Engineer: The target is a DUF2147 domain-containing protein from Bacteroidota: MRTVLFTAALLLGLAVQAQSDKIVGRWTGDDMGEPITLVFDEEGFCTILSGTDVVGGPNMDVGGFPGYMAYEVSFGDPYNFIDLNVYLKEDGSFLGGMPGIFTLDGKEMHICLNFNGEVRPSAFVEDDSLWLTKE

The starting minibinder is: MKLPKKMNKEEFLELYRRLKEEFKDVGISSEPYKFFKSLTEEDLKEVMKNEDEAEKVVRILLKVYFMYKIFKIFKKRR

This is the structural model for those sequences.
């Protein structure tokens, strides 16, 4: 039992790591002439950029408290899953997050996030979705 | 889980007032935003009398803060 669980957990960890490398990079879209960029780094942090606005990353200000925004992905069918999760630095406690779905096609990503709750989207909602191109 | 070192009542009330001013007329319907919009300064002063309840409310306010910041970026283009 223990050996089988350890091996399965190790294999799952390696698979997740290899697939998450497909996400690492800068992904930029344009909506009504305003560029927006999502940056997924190798350390597991996500940063959102729009003009001079910067939100997330490894050093995020959360209402005067130091925090960070991490991403986690799970590849699947028909959609891949992504979670953007915000934590406080002092104790690592989870404040909340945004579940989402995405698809990849080469350097193109279609992503949809739920800004209003904890329920993962079951389909792309135009107002909550972005078409991004990897830089 | 405990918030950083300390946030005295005045700092907490100031965070609440800033959020109320920044978030006026935001069309978000999530439960944390609904709770935040219904919250009065008198409610906060009462909540601050109990450390456990104060911690819960502060965490909701911080969640509202970061969700609003992200929402504003995404809604800027709409």

Analyst: Every structure and binding change here is a computational prediction, not an observation.

Engineer: In the first trial, does Phe23Ala + Phe66Val do anything to binding? Binder Phe23 has no lasting contact, while Phe66 lies against target Met60, Val62, Val86, Leu95 and Gly96.

Analyst: Yes, it is predicted to strengthen it, and this becomes the working design. Ala23 stays off the target, and Val66 keeps target Val86, Leu95 and Gly96. A smaller side chain may let the helix settle better, though neither substitution is tested alone.

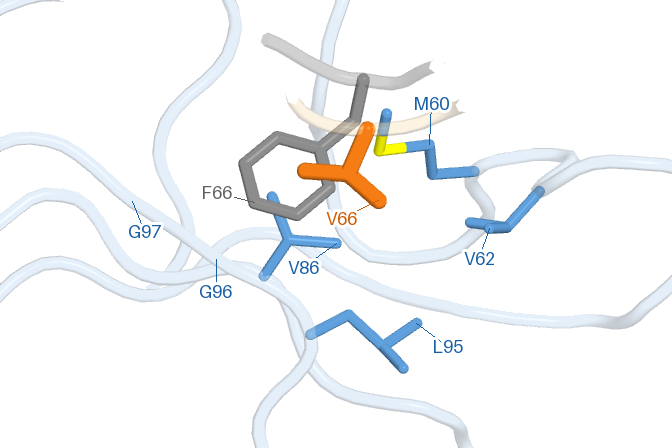
Phe66Val near target Val86, Leu95 and Gly96, with the old side chain gray, the new one orange and target residues blue. The close-ups each come from a single predicted structure, whose polar contacts are dashed; the text goes by what most predictions agree on, which may be fewer bonds.

Engineer: What happens with Tyr68Leu + Ile70Trp + Ile73Val? Binder Tyr68 makes no steady contact, Ile70 touches target Met98, and Ile73 touches target Ile48, Ser50, Asp53 and Val55, among others.

Analyst: Predicted binding improves, so all three carry forward. Trp70 spreads across target Val86, Gly96, Gly97 and Met98, while Val73 only grazes the surface and Leu68 stays clear. Glycines leave room for a broad ring, which may explain the gain.

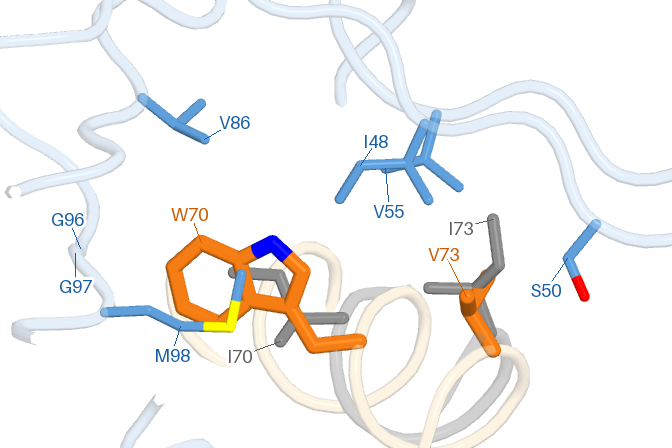
Ile70Trp and Ile73Val with target Ile48, Val55, Val86 and Met98.

Engineer: Does Val66Arg + Trp70Tyr + Arg78Ala strengthen the hold? Binder Val66 and Trp70 cover the patch around target Val86, and Arg78 forms a salt bridge with target Asp31.

Analyst: No, predicted binding gets much weaker, so the working design stays. No reliable bound arrangement emerges, leaving no contacts to read. Burying a charge at 66 and losing the salt bridge are both plausible causes.

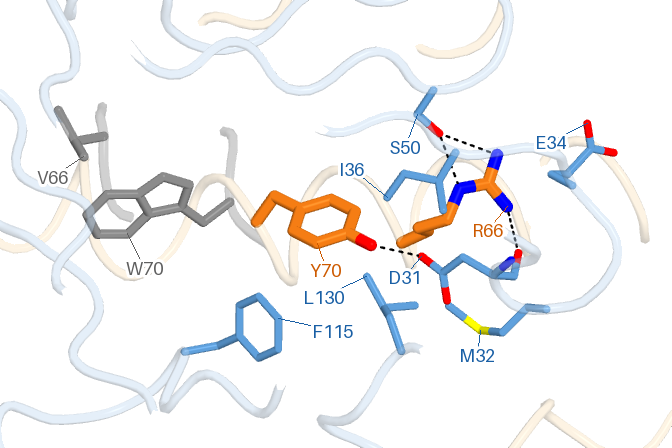
Trp70Tyr and Val66Arg, with target Asp31, Ile36 and Phe115 drawn.

Engineer: Can you tell whether Pro4Val + Leu62Tyr damages the interface? Binder Pro4 touches target Glu90, and Leu62 sits against target Val62, Phe65 and Leu95.

Analyst: Yes, binding likely suffers badly, and the pair is dropped. Val4 loses its contact. Tyr62 hydrogen-bonds to the backbone of target Gly63 but leaves Leu95, suggesting that a large polar ring fits this hydrophobic spot poorly.

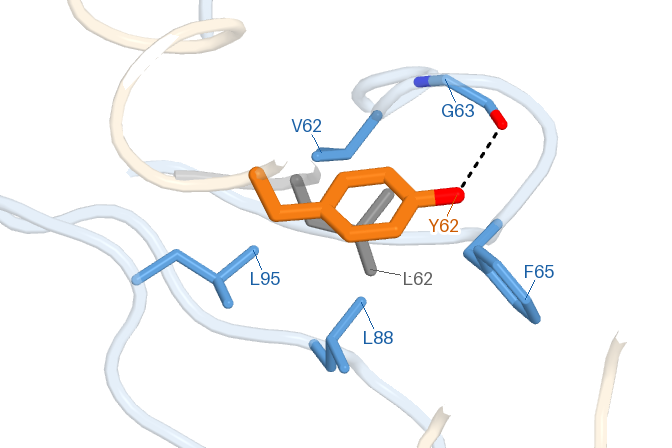
Leu62Tyr among target Val62, Gly63, Phe65 and Leu95.

Engineer: What if we go with Met7Asn + Arg59Asn + Lys75Ala? Binder Met7 touches target Phe65, while Arg59 and Lys75 pair with target Asp91 and Asp128, respectively.

Analyst: Predicted binding is roughly unchanged, and none is kept. Asn7 loses contact, Asn59 brushes target Leu95, and Ala75 still touches target Phe115. Both salt bridges vanish, so they seem dispensable, perhaps because water competes for them.

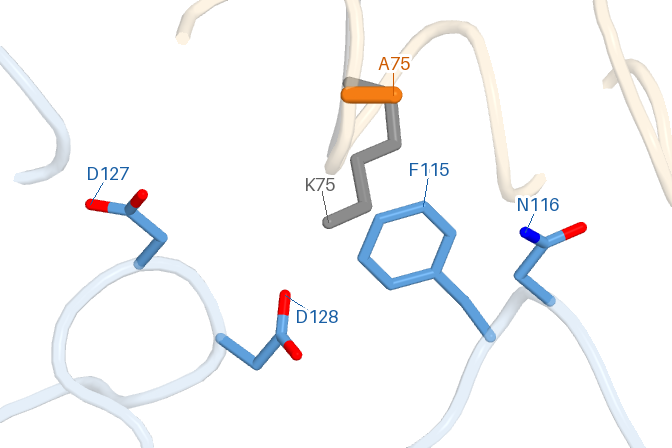
Lys75Ala near target Phe115 and Asp128.

Engineer: Does Lys5Trp + Met7Leu do anything? Binder Lys5 grazes target Phe65, and Met7 rests on it.

Analyst: Not really; it is modelled as neutral and left behind. Leu7 takes over methionine's hydrophobic contact, while Trp5 finds no steady partner, so its bulk probably adds nothing.

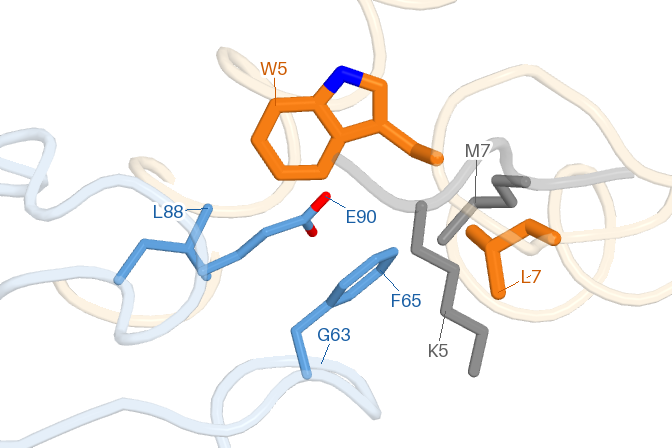
Met7Leu and Lys5Trp near target Phe65 and Glu90.

Engineer: What happens when the binder carries Leu3Ala + Lys5Glu + Arg59His? Its Leu3 and Lys5 lie by target Phe65, and Arg59 bonds to target Asp91 and Ser93.

Analyst: Binding probably stays level, so the working design stands. Ala3 makes only light contact, and Glu5 sits near the like-charged target Glu90. His59 touches target Leu88 and hydrogen-bonds to Asp91. This edge of the interface appears forgiving.

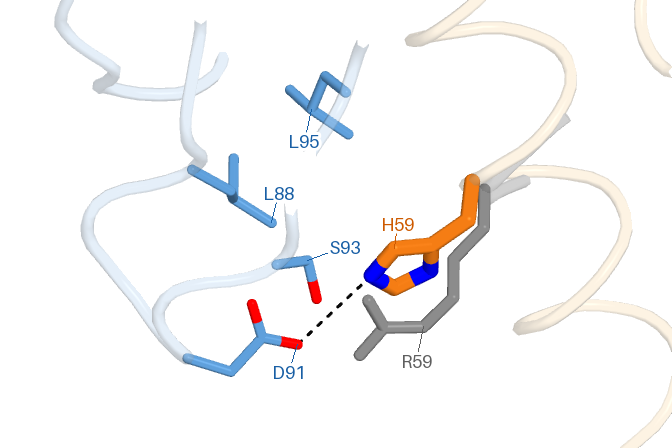
Arg59His near target Leu88, Asp91 and Ser93.

Engineer: Does Leu15His + Leu62Ile + Lys63Leu tighten the grip? Binder Leu15 touches target Gly63, Leu62 touches target Val62, Phe65 and Leu95, and Lys63 also meets Leu95.

Analyst: No, predicted binding falls sharply, and the set is discarded. His15 loses contact, Ile62 keeps only target Val62 and Phe65, and Leu63 shifts to target Gly96. Uncovering Leu95 may be costly, as may putting polar histidine in leucine's place.

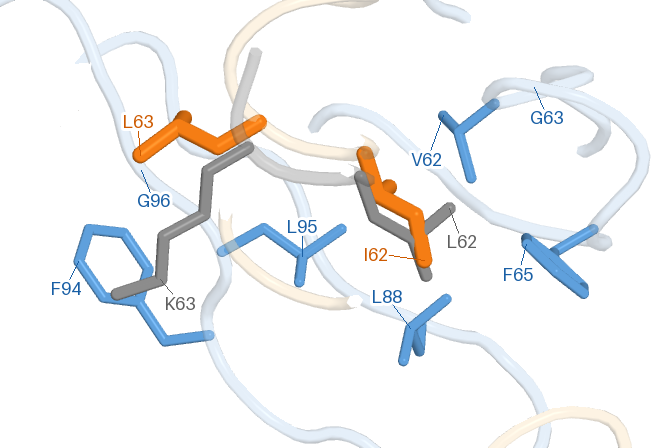
Leu62Ile and Lys63Leu with target Val62, Phe65, Leu95 and Gly96.

Engineer: Would Tyr65Ser + Trp70Tyr damage the interface? Binder Tyr65 hydrogen-bonds to the backbone of target Asp61 and touches Val62 and Gly63. Trp70 covers target Val86 and Gly96 through Met98.

Analyst: No, binding likely holds, though neither is adopted. Ser65 makes only faint contact. Tyr70 meets target Met69, Gly97 and Met98 and hydrogen-bonds to the Leu84 backbone. Another aromatic apparently serves here, which points to Val66Arg or Arg78Ala in the third trial's loss.

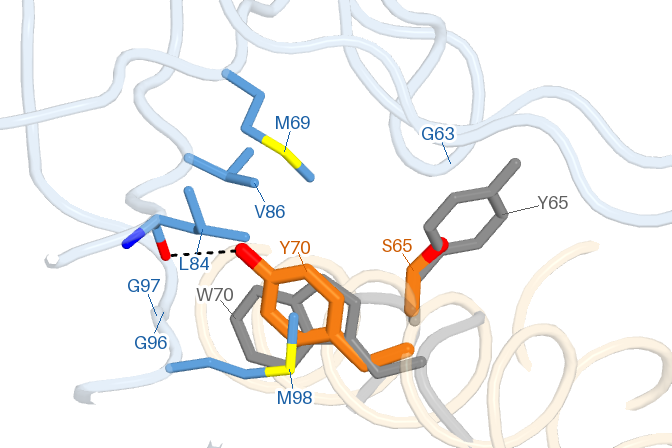
Trp70Tyr and Tyr65Ser with target Gly63, Met69, Leu84 and Met98.

Engineer: And if we go with Pro4Ile + Leu62Val + Lys63Leu? Binder Pro4 touches target Glu90, Leu62 sits on target Val62, Phe65 and Leu95, and Lys63 shares Leu95.

Analyst: Predicted binding hardly moves, so the working design remains. Ile4 loses contact and Leu63 skims the surface, but Val62 keeps all three of leucine's partners. That suggests the earlier losses owed more to position 62, or to His15, than to positions 4 or 63.

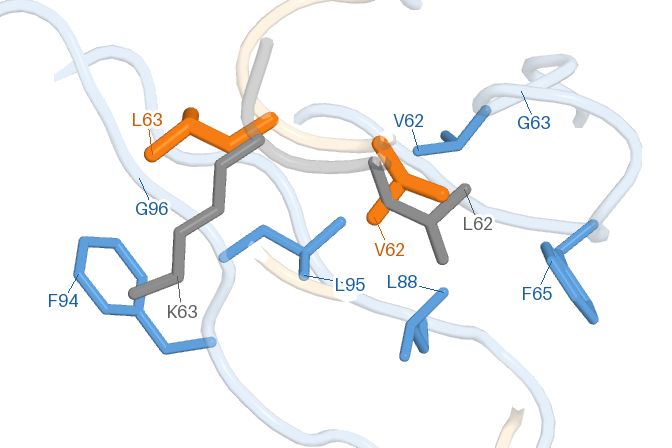
Leu62Val and Lys63Leu beside target Val62, Phe65 and Leu95.

Engineer: Does Leu62Ile + Phe74Met + Arg78Glu affect binding? Binder Leu62 has those same partners, Phe74 touches target Ile36, Ile48, Met98 and Phe115, and Arg78 pairs with target Asp31.

Analyst: Yes, it is predicted to weaken it greatly, and nothing is retained. Met74 keeps only target Ile36 and Ile48, and Glu78 loses contact, plausibly repelled by the acidic surface. Ile62 keeps target Leu95 this time, so its contacts don't explain why both sets containing it fare poorly.

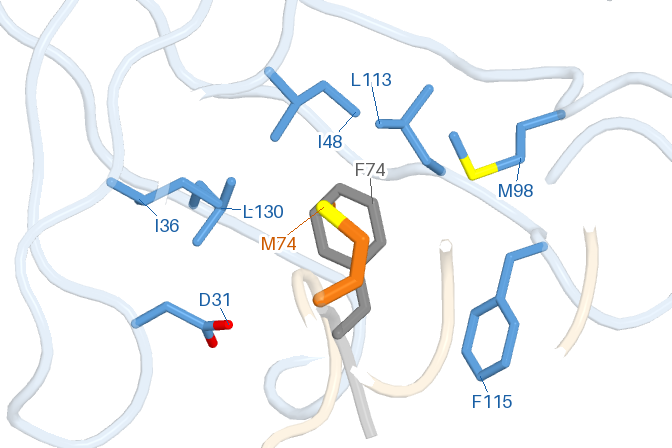
Phe74Met among target Ile36, Ile48, Met98 and Phe115.

Engineer: What happens with Leu15Met + Ile28Phe + Tyr65Leu? Binder Leu15 touches target Gly63, Ile28 grazes target Asn116, and Tyr65 bonds to the backbone of target Asp61.

Analyst: Binding probably stays level, and the set is passed over. Met15 contacts target Gly63 more lightly, Phe28 rests on Asn116, and Leu65 touches Val62. Again, the tyrosine's hydrogen bond looks optional.

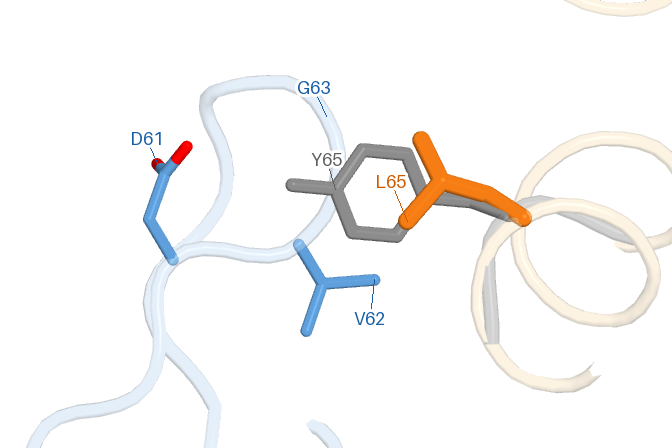
Tyr65Leu near target Asp61, Val62 and Gly63.

Engineer: Does Lys2His + Lys63Pro strengthen the hold? Binder Lys2 brushes target Asp91, and Lys63 lies on target Leu95.

Analyst: No, predicted binding gets weaker, so both are dropped. His2 has no steady contact, and Pro63 still touches target Leu95. Proline lacks the backbone hydrogen a helix needs, so it may distort the main binding helix.

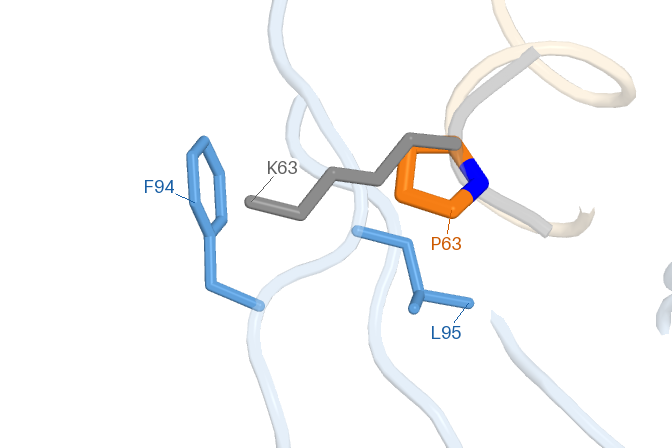
Lys63Pro beside target Phe94 and Leu95.

Engineer: Can you say whether Leu62Phe + Tyr65Trp + Arg77Ser harms the interface? Binder Leu62 and Tyr65 both touch target Val62, while Arg77 touches target Glu34 and hydrogen-bonds to Ser50.

Analyst: Yes, binding likely suffers, and the working design stays. Phe62 adds target Leu88, but Trp65 loses the bond to Asp61 and Ser77 contacts nothing steadily. Crowding by the larger rings or the loss of arginine's reach could be responsible.

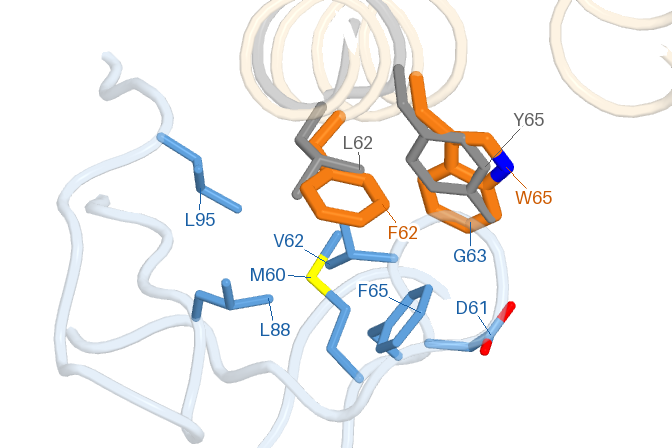
Leu62Phe and Tyr65Trp with target Asp61, Val62, Phe65 and Leu88.

Engineer: What if we go with Val58Leu + Phe74Leu + Arg77Lys? Binder Val58 has no steady contact, Phe74 touches target Ile36, Ile48, Met98 and Phe115, and Arg77 meets target Glu34 and Ser50.

Analyst: Predicted binding improves, making this the working design. Leu58 reaches target Phe65, Leu74 keeps Ile48 and Met98, and Lys77 preserves both of arginine's partners. The added hydrophobic contact may help, although the three share the credit.

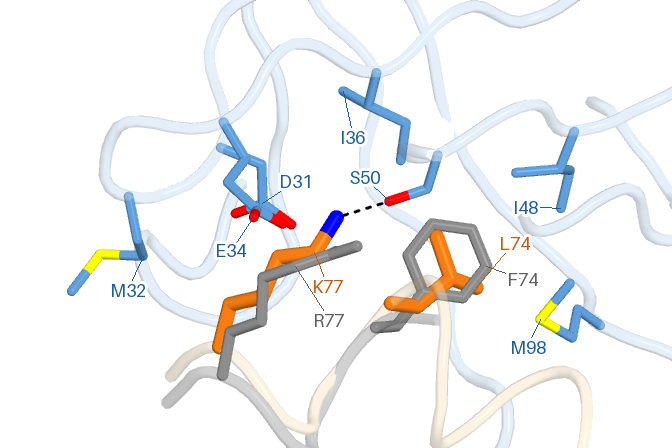
Phe74Leu and Arg77Lys with target Glu34, Ile48, Ser50 and Met98.

Engineer: Does Ile28Glu + Tyr65Val do anything to binding? Binder Ile28 now touches target Phe115, and Tyr65 hydrogen-bonds to target Asp61.

Analyst: Yes, it is predicted to weaken it, so neither is kept. Glu28 leaves target Phe115, and Val65 keeps Val62 and Gly63 but loses Asp61. Since serine and leucine were tolerated at 65, the charge at 28 is suspect, though valine also suits helices poorly.

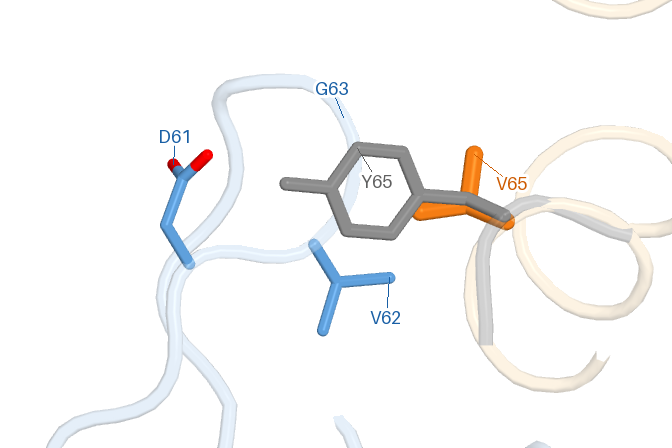
Tyr65Val beside target Asp61, Val62 and Gly63.

Engineer: Which design is best overall?

Analyst: The one combining Phe23Ala, Val58Leu, Phe66Val, Tyr68Leu, Ile70Trp, Ile73Val, Phe74Leu and Arg77Lys, which is predicted to bind far better than the start: MKLPKKMNKEEFLELYRRLKEEAKDVGISSEPYKFFKSLTEEDLKEVMKNEDEAEKVLRILLKVYVMLKWFKVLKKKR

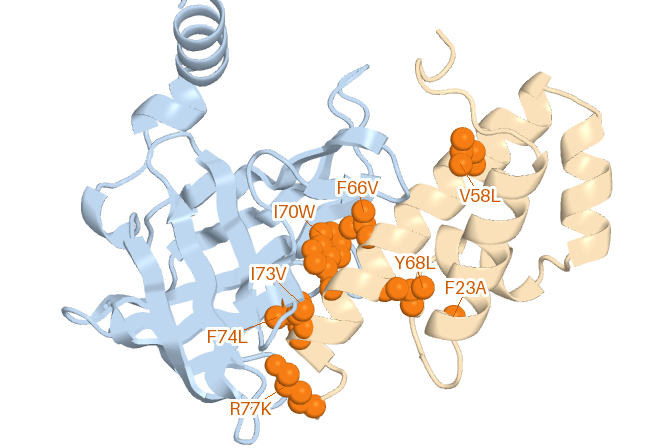
The final complex, with the target pale blue, the binder pale orange and side chains that differ from the start as orange spheres.

Engineer: So what does this target want from a binder?

Analyst: The predictions favor an unbroken helix with a hydrophobic face. Leucines at binder 58 and 62 cover target Phe65, with 62 also reaching Val62 and Leu95. Valine suits 66, an aromatic at 70 lies over target Gly97 and Met98, and modest aliphatic residues at 73 and 74 meet target Ile48. They also favor long basic side chains at 77 and 78, by target Glu34 and Asp31. Binder 59, 75 and the N-terminal loop are more permissive.

Most substitutions came in groups, so the cautions are inferences: avoid isoleucine or aromatics at binder 62, proline at 63, charge at 66, polar residues replacing the hydrophobic ones at 15 and 28, and removing the positive charge at 78.